# Designing a minibinder against Death on curing protein

The target was Death on curing protein from Salinicoccus.

Target sequence: MKYLSEQEIIKINRYVIHKYSPSEPVGVIHSTALNMIVETPKQNVFGKELYPGVIEKSAFIFKSIIQKHVFINGNKRTAFLALNMFLNMNGYKLNVDKVEAVSFTVKVATESLTDKEINTWIGTHTEKMI

Starting binder sequence: DDEDDEDDEELDEEELQGMLKILKKLEEIFKYMDGDGDGDDDDSDSDITLEELKELVKSSGFMKKYLRNQYRYYKRKQQ

Structure prediction before any mutation:
Amino acid sequence: MKYLSEQEIIKINRYVIHKYSPSEPVGVIHSTALNMIVETPKQNVFGKELYPGVIEKSAFIFKSIIQKHVFINGNKRTAFLALNMFLNMNGYKLNVDKVEAVSFTVKVATESLTDKEINTWIGTHTEKMI
Amino acid sequence: DDEDDEDDEELDEEELQGMLKILKKLEEIFKYMDGDGDGDDDDSDSDITLEELKELVKSSGFMKKYLRNQYRYYKRKQQ
């Protein structure tokens, strides 16, 4: 299992802001949340993985960047790219059109979706690359 | 040796153009996520160029790997 670092997620955020909204401020608001996003997917509790698969780990990373408001700006864009990169690092591809990607990402930000709903959506749109 | 360093030596134009297309598609998605939501504002002034892609892959190994893997997958699926 390959994981994103805090610095990689920060670089993703800088990229999406500097490229697509360069007048917006860049920065981490909640550094503790960012640390938890990187570390929590690695955790075992009572000898069991807290998030036992690539889909569950990717869903946690995706929703947490959005809902914990890790960055001043670009949380949705950062979360979506981080999701794609995490899946890709682990041999998967998210295959979703732009309308569906935007619609679901906004839902994660604005609605109280369950972990099951997010896991199902990612799983439905994920395919094995290798 | 480091198989990831081989890309600097190749300078494969086809691969770079394919990676550029993949990144441009991501940029279309990003315009609608944090923008005004209508998506009719033309921020295409910020469209990524080939030179910007080259700088990105030089400065960010994980972005290079991501885009290269996506291009290689797309190329295989065409067959």

All structures and binding effects described here were predicted by computation, and none was measured.

## The hydrophobic faces of helices 1 and 3

The first candidate, E27S/I29F/L56M/F62I, was predicted to bind about as well as the start, which remained the working design. In binder helix 1, S27 kept a hydrogen bond to target Y20 but lost the one to Y15, while F29 added target D97 to the isoleucine's contacts with F80, K98 and A101. In helix 2, M56 stayed against target Y15. In helix 3, I62 exchanged target K11 and I12 for L4 and M89.

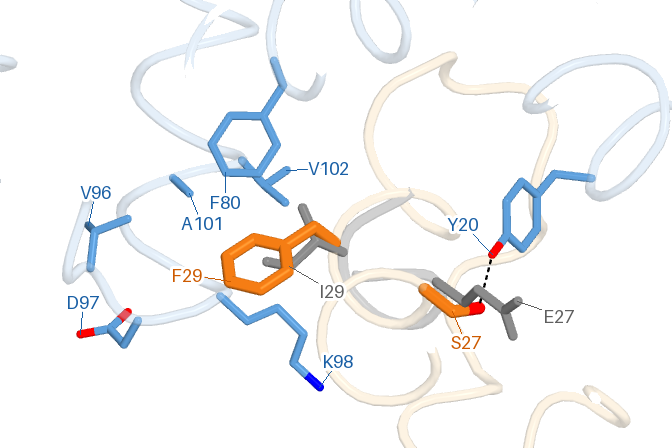
Edits I29F/E27S near target Y20, F80 and K98, with old side chains in gray, new ones in orange and target residues in blue. Dashes in these pictures mark polar contacts in a single prediction; the discussion ignores those that don't recur across predictions.

Y32A/F62L was predicted to bind better and became the working design. Binder L62 reached target L4 and M89, as isoleucine had, but also kept I12, suggesting that leucine's shape suited this largely aliphatic patch. In helix 1, A32 gave up the tyrosine's packing against target V102, and binder E28 lost its salt bridge to target K98. Neither edit was tested alone, so the credit could not be divided.

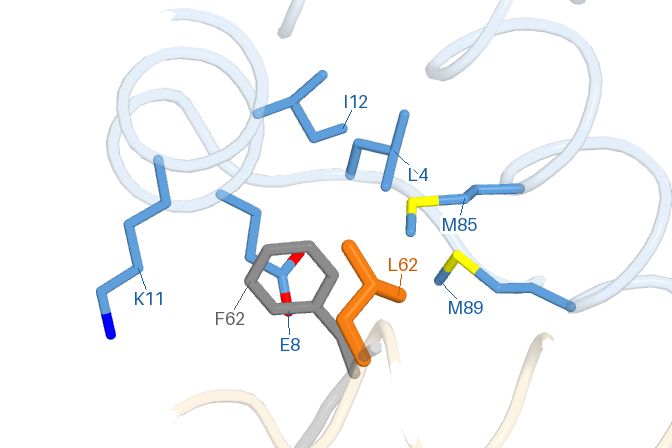
Edit F62L among target L4, I12, M85 and M89.

With I29A/R76K, predicted binding was worse, and both edits were dropped. Binder I29 had rested against target F80, K98 and A101, whereas alanine only grazed K98 and V102. In helix 3, K76 lost the arginine's faint contact with target I130. The missing hydrophobic bulk at position 29 seemed the likelier cause.

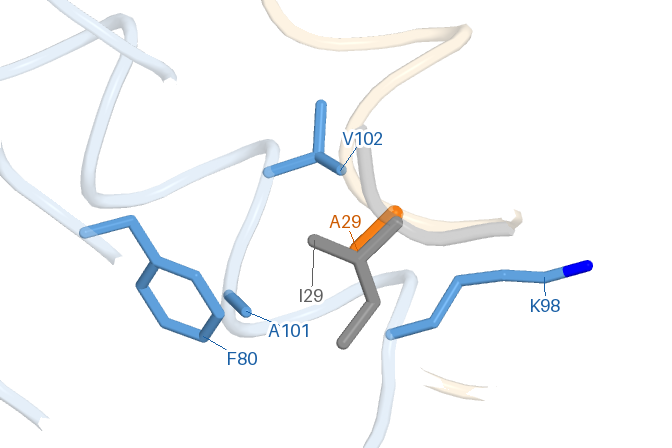
Edit I29A beside target F80, K98, A101 and V102.

The candidate E28L/M63F/Y66F/Y74E was predicted to bind better, and all four edits were carried forward. In helix 3, F63 and F66 kept their predecessors' contacts and each added target L81, plausibly burying more nonpolar surface. E74 formed a salt bridge with target K93 where tyrosine had made no lasting contact, although it also approached the like-charged target E127. In helix 1, residue 28 only brushed target K98 before and after. The gain could have come from packing, charge pairing or both.

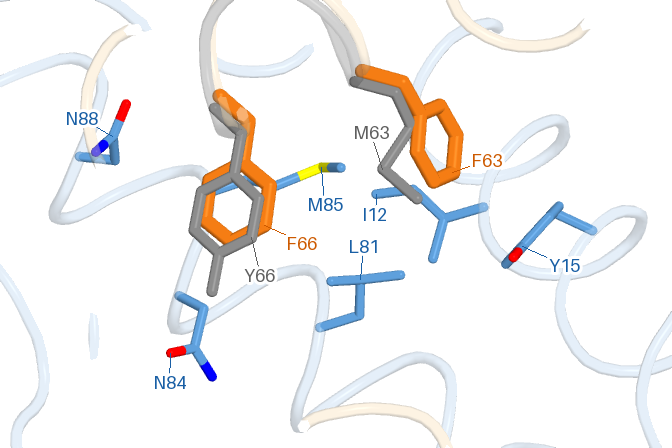
Edits Y66F/M63F with target Y15, L81, M85 and N88.

L28G/F66A left predicted binding about the same and was not adopted. Binder G28 remained at the fringe of target K98. A66 kept target M85 but lost L81, N84 and N88, and binder N69 lost its hydrogen bond to target N88. New contacts from helix 1, including a hydrogen bond from E27 to target Y20, may have compensated for the missing ring.

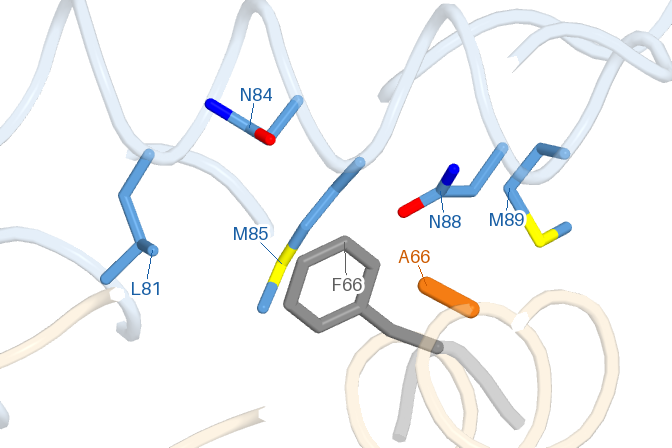
Edit F66A facing target L81, N84, M85 and N88.

Worse binding was predicted for F66L/Y73W, so the working design stood. Toward the end of helix 3, W73 covered target K93, E127 and M129 as tyrosine had, but lost the hydrogen bonds to target E127 and the K128 backbone. Binder L66 no longer reached target L81. Since even alanine had been tolerated at 66, a bulky ring without polar partners at 73 was a plausible cause, though it was not isolated.

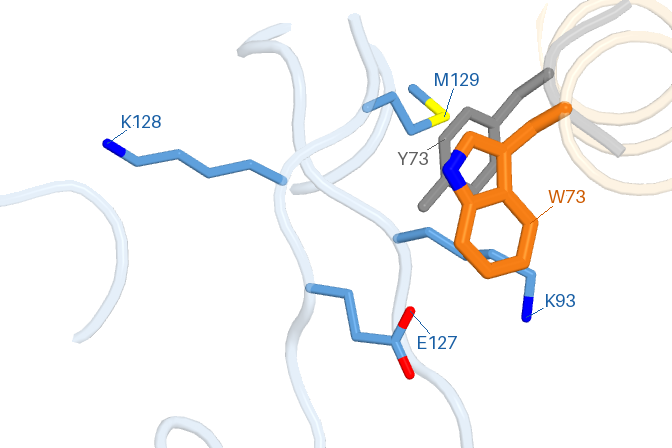
Edit Y73W next to target K93, E127, K128 and M129.

## Around target Y20 and R77

F30G/D38T/E52Q/L62I was predicted to bind much like the working design and was set aside. Removing the ring of binder F30 in helix 1 erased packing against target V16, Y20 and L81 and left little contact with R77. In helix 2, Q52 lost the salt bridge to target K19. Binder I62 lost target I12 and gained M89, while loop residue 38 stayed off the interface. Binder E27 regained its hydrogen bond to target Y15, but the contacts did not fully explain why so many losses cost so little.

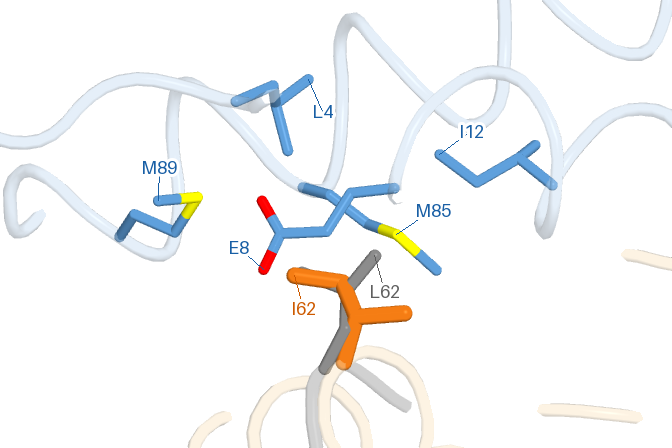
Edit L62I among target L4, E8, I12, M85 and M89.

Predicted binding was also essentially unchanged for F30M/D45L/F63Y/Y73D, which was not kept. Binder M30 preserved packing against target Y20, R77 and L81, whereas binder Y63 lost target L81, and L45 in the loop made no stable contact. D73 replaced the tyrosine's hydrogen bonds with one to the backbone of target I130 and formed a salt bridge with target K93, while binder E74 lost its own. One set of polar contacts appeared to have substituted for another.

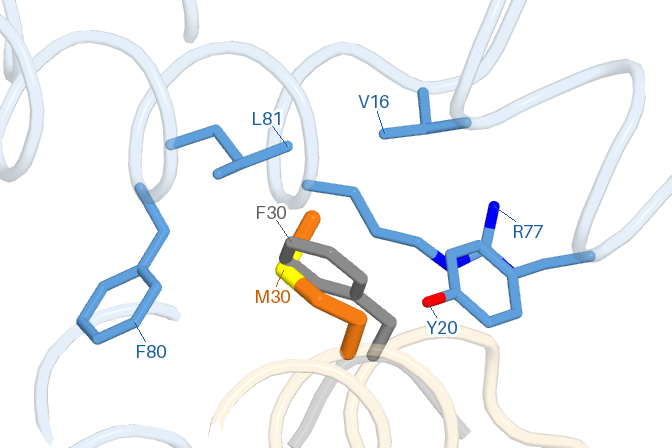
Edit F30M with target V16, Y20, R77 and L81.

E27D/D34N, both in helix 1, was predicted to bind better and became the working design. The shorter D27 hydrogen-bonded to target Y20, which E27 had merely lain against in the preceding working design. Neutral N34 traded a salt bridge with target R77 for a hydrogen bond. Between them, binder F30 exchanged target V16 for F80 and gained a backbone hydrogen bond to R77, while binder K31 met target Y20. Together the edits may have seated the helix more snugly.

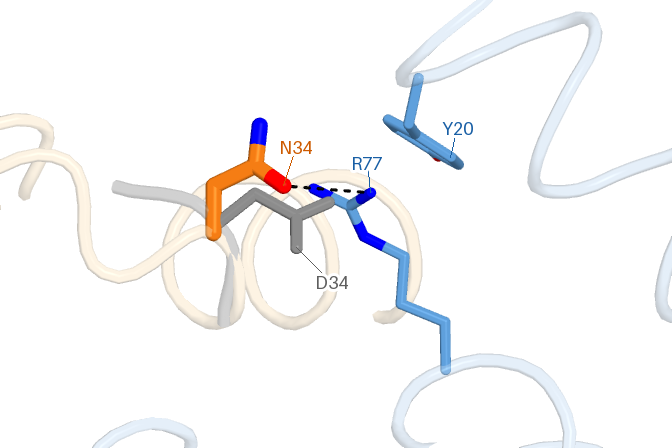
Edit D34N beside target Y20 and R77.

The pair M33W/L62I was predicted to bind worse and was discarded. In helix 1, W33 retained methionine's contacts with target R77, F80, V102 and T105 and added K76, but nearby binder I29 lost target A101. Binder I62 again lacked target I12. Because I62 had appeared in neutral candidates, the rigid indole was the stronger suspect, perhaps fitting less well than flexible methionine.

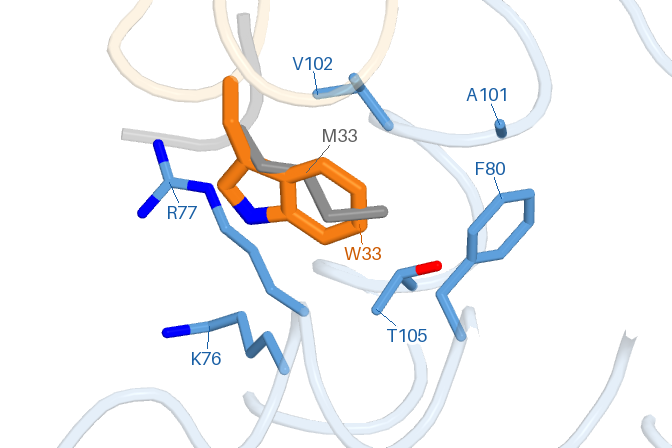
Edit M33W amid target K76, R77, F80, V102 and T105.

## The polar edges and adjoining packing sites

I29V/N34F/Q70E/K77R made no clear difference to predicted binding, and the working design was retained. Binder V29 held target F80 and K98 but lost A101, and binder F34 lay against target R77 without a hydrogen bond. In helix 3, E70 gained a hydrogen bond to target N88 and a salt bridge to K93, while binder E74 lost its bridge, again suggesting that acids competed for this lysine. Binder R77 preserved the salt bridge to target E127.

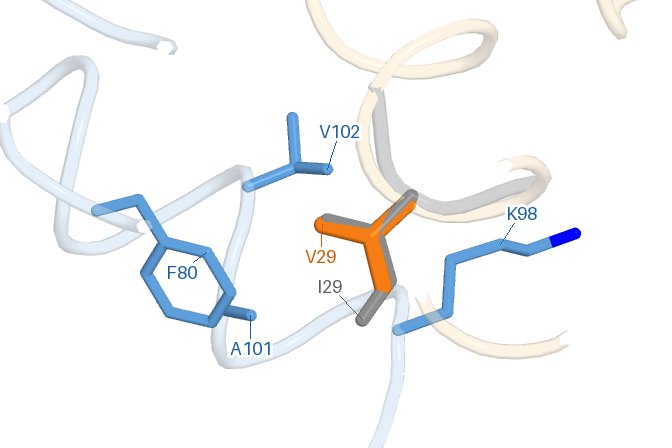
Edit I29V near target F80, K98 and A101.

For D27E/L62F/F66Y/E74Y, the prediction was far worse binding, and the candidate was rejected. Each edit restored a starting residue. Binder E27 lost the hydrogen bond to target Y20, F62 met target K11 in place of L4, and Y74 lost the salt bridge to target K93. Binder Y66 kept its contacts and added target L81. The drop supported the earlier gains as a group without singling one out.

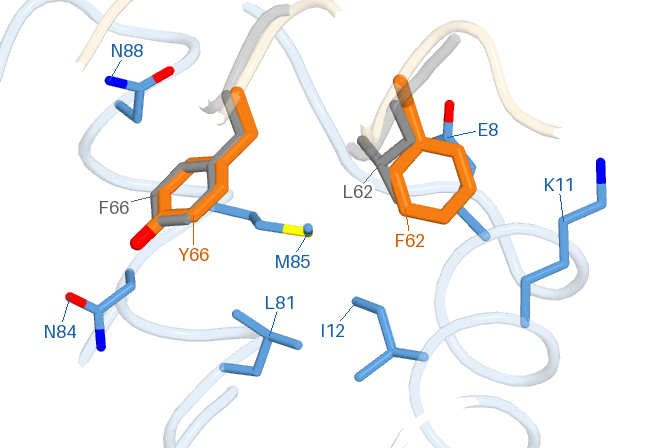
Edits L62F/F66Y with target K11, I12, L81, M85 and N88.

I48T/L56F was predicted to bind worse and went no further. In the binder loop, I48 had rested against target K19, probably along the lysine's hydrocarbon stem, and the smaller, polar threonine scarcely reached it. F56 still met target Y15, but binder L62 lost target I12 and binder F63 exchanged target L81 for K11 and I12. Either the weakened loop contact or crowding by the new ring could have been responsible.

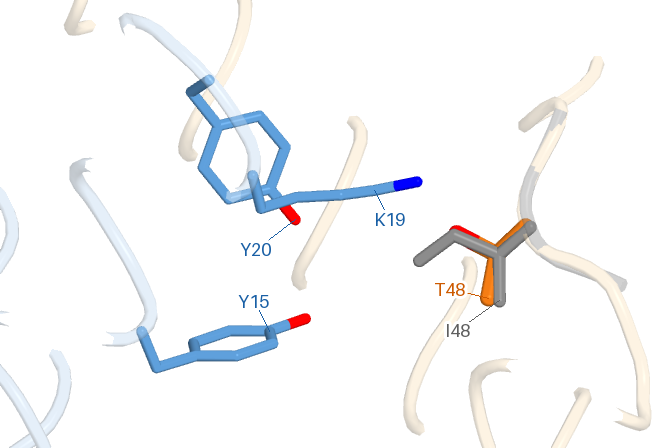
Edit I48T near target Y15, K19 and Y20.

F66Y/N69R was predicted to bind about equally well and was not taken up. Binder Y66 touched the same target residues as phenylalanine: N84, M85 and N88. Binder R69 replaced a hydrogen bond to target N88 with simple packing and came near the like-charged target K2, so that bond appeared dispensable.

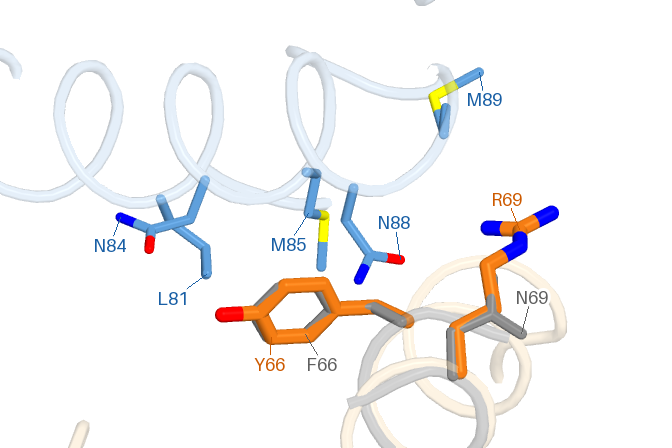
Edits F66Y/N69R facing target N84, M85 and N88.

## Along the target helix from F80 to N88

Little change in binding was predicted for F30I/F66M/N69G/Q70S, leaving the working design in place. Binder I30 kept target Y20, R77 and L81 but lost F80 and the backbone hydrogen bond to R77. M66 added target L81. As G69 gave up the hydrogen bond to target N88, binder S70 supplied one, so gains and losses may have balanced.

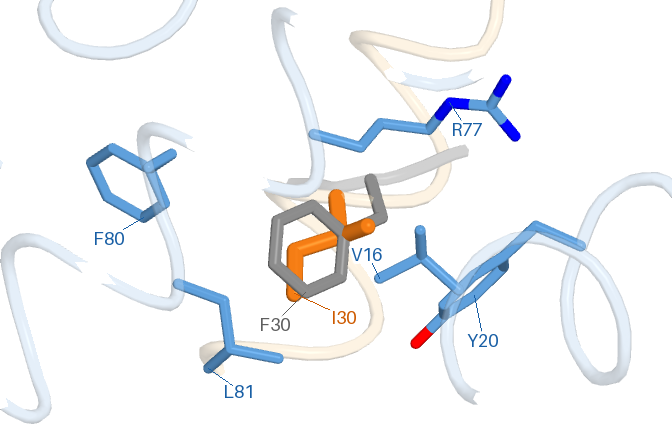
Edit F30I among target Y20, R77, F80 and L81.

I29W/F63Y/K65E/F66L was predicted to bind far worse, and none of it was kept. Binder W29 spread onto target R77 and V102, while binder M33 lost target F80 and binder F30 lost its backbone hydrogen bond to target R77. In helix 3, Y63 and L66 kept their partners, and E65 gained a backbone hydrogen bond to target N88. The tryptophan may have displaced its neighbors, although L66, also present in an earlier unfavorable candidate, could have contributed.

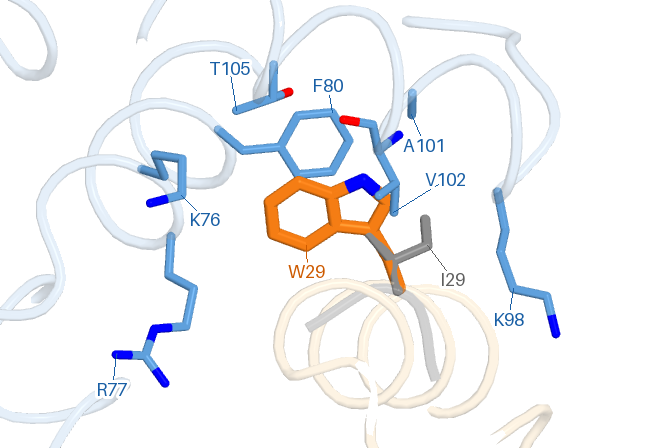
Edit I29W with target R77, F80, K98, A101 and V102.

With I29F/F66Y, binding was predicted to be worse, and the working design stayed. Binder F29 added target V102, but binder F30 and M33 both lost target F80, and the backbone hydrogen bond to target R77 disappeared. Y66 kept its contacts and had been tolerated alongside N69R, which pointed to crowding at 29. I29F had been part of the neutral first candidate, however, so any penalty probably depended on the surrounding residues.

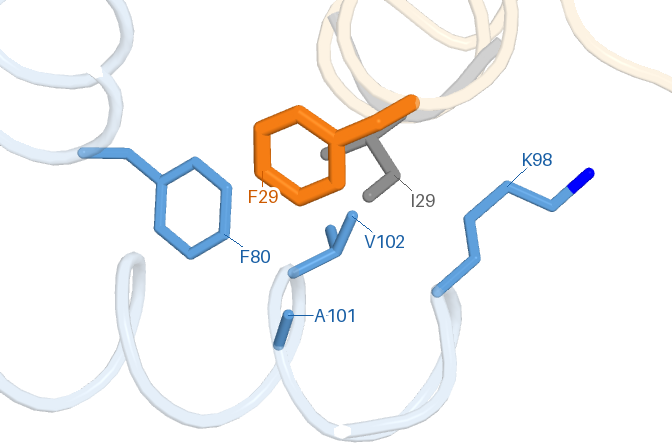
Edit I29F beside target F80, K98, A101 and V102.

## The whole interface

The best design overall carried E27D/E28L/Y32A/D34N/F62L/M63F/Y66F/Y74E. It was predicted to bind far better than the start, and its interface was modelled with confidence.

Final binder sequence: DDEDDEDDEELDEEELQGMLKILKKLDLIFKAMNGDGDGDDDDSDSDITLEELKELVKSSGLFKKFLRNQYRYEKRKQQ

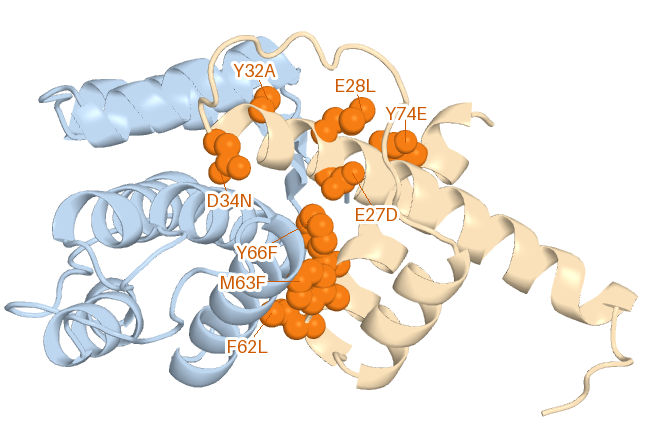
The final complex, with the target in pale blue, the binder in pale orange and side chains that differ from the start as orange spheres.

The predictions favored hydrophobic side chains of well-matched size on helices 1 and 3. In helix 1, that meant a medium, branched residue at 29 and methionine at 33, together covering target F80, A101 and V102. In helix 3, it meant leucine at 62 against target L4, I12 and M85, and phenylalanine at 63 against target Y15, L81 and M85. Binder F30 and F66 added packing, but both were replaced in several neutral candidates.

Around this core, the favored design paired binder D27 with target Y20 and binder N34 with target R77 through hydrogen bonds. It set nonpolar I48 against target K19, gave target E127 a hydrogen-bonding partner in Y73, and offered target K93 an acid at 74. A second acid nearby brought no evident gain.

Because edits always came in groups, these preferences remained inferences. The predictions argued against alanine or large aromatics at binder position 29, tryptophan at 33 or 73, the pair I48T/L56F, and a joint return to the starting residues at 27, 62, 66 and 74. At 29 and 33 especially, they favored side chains that left their neighbors' contacts intact over larger ones that touched more of the target.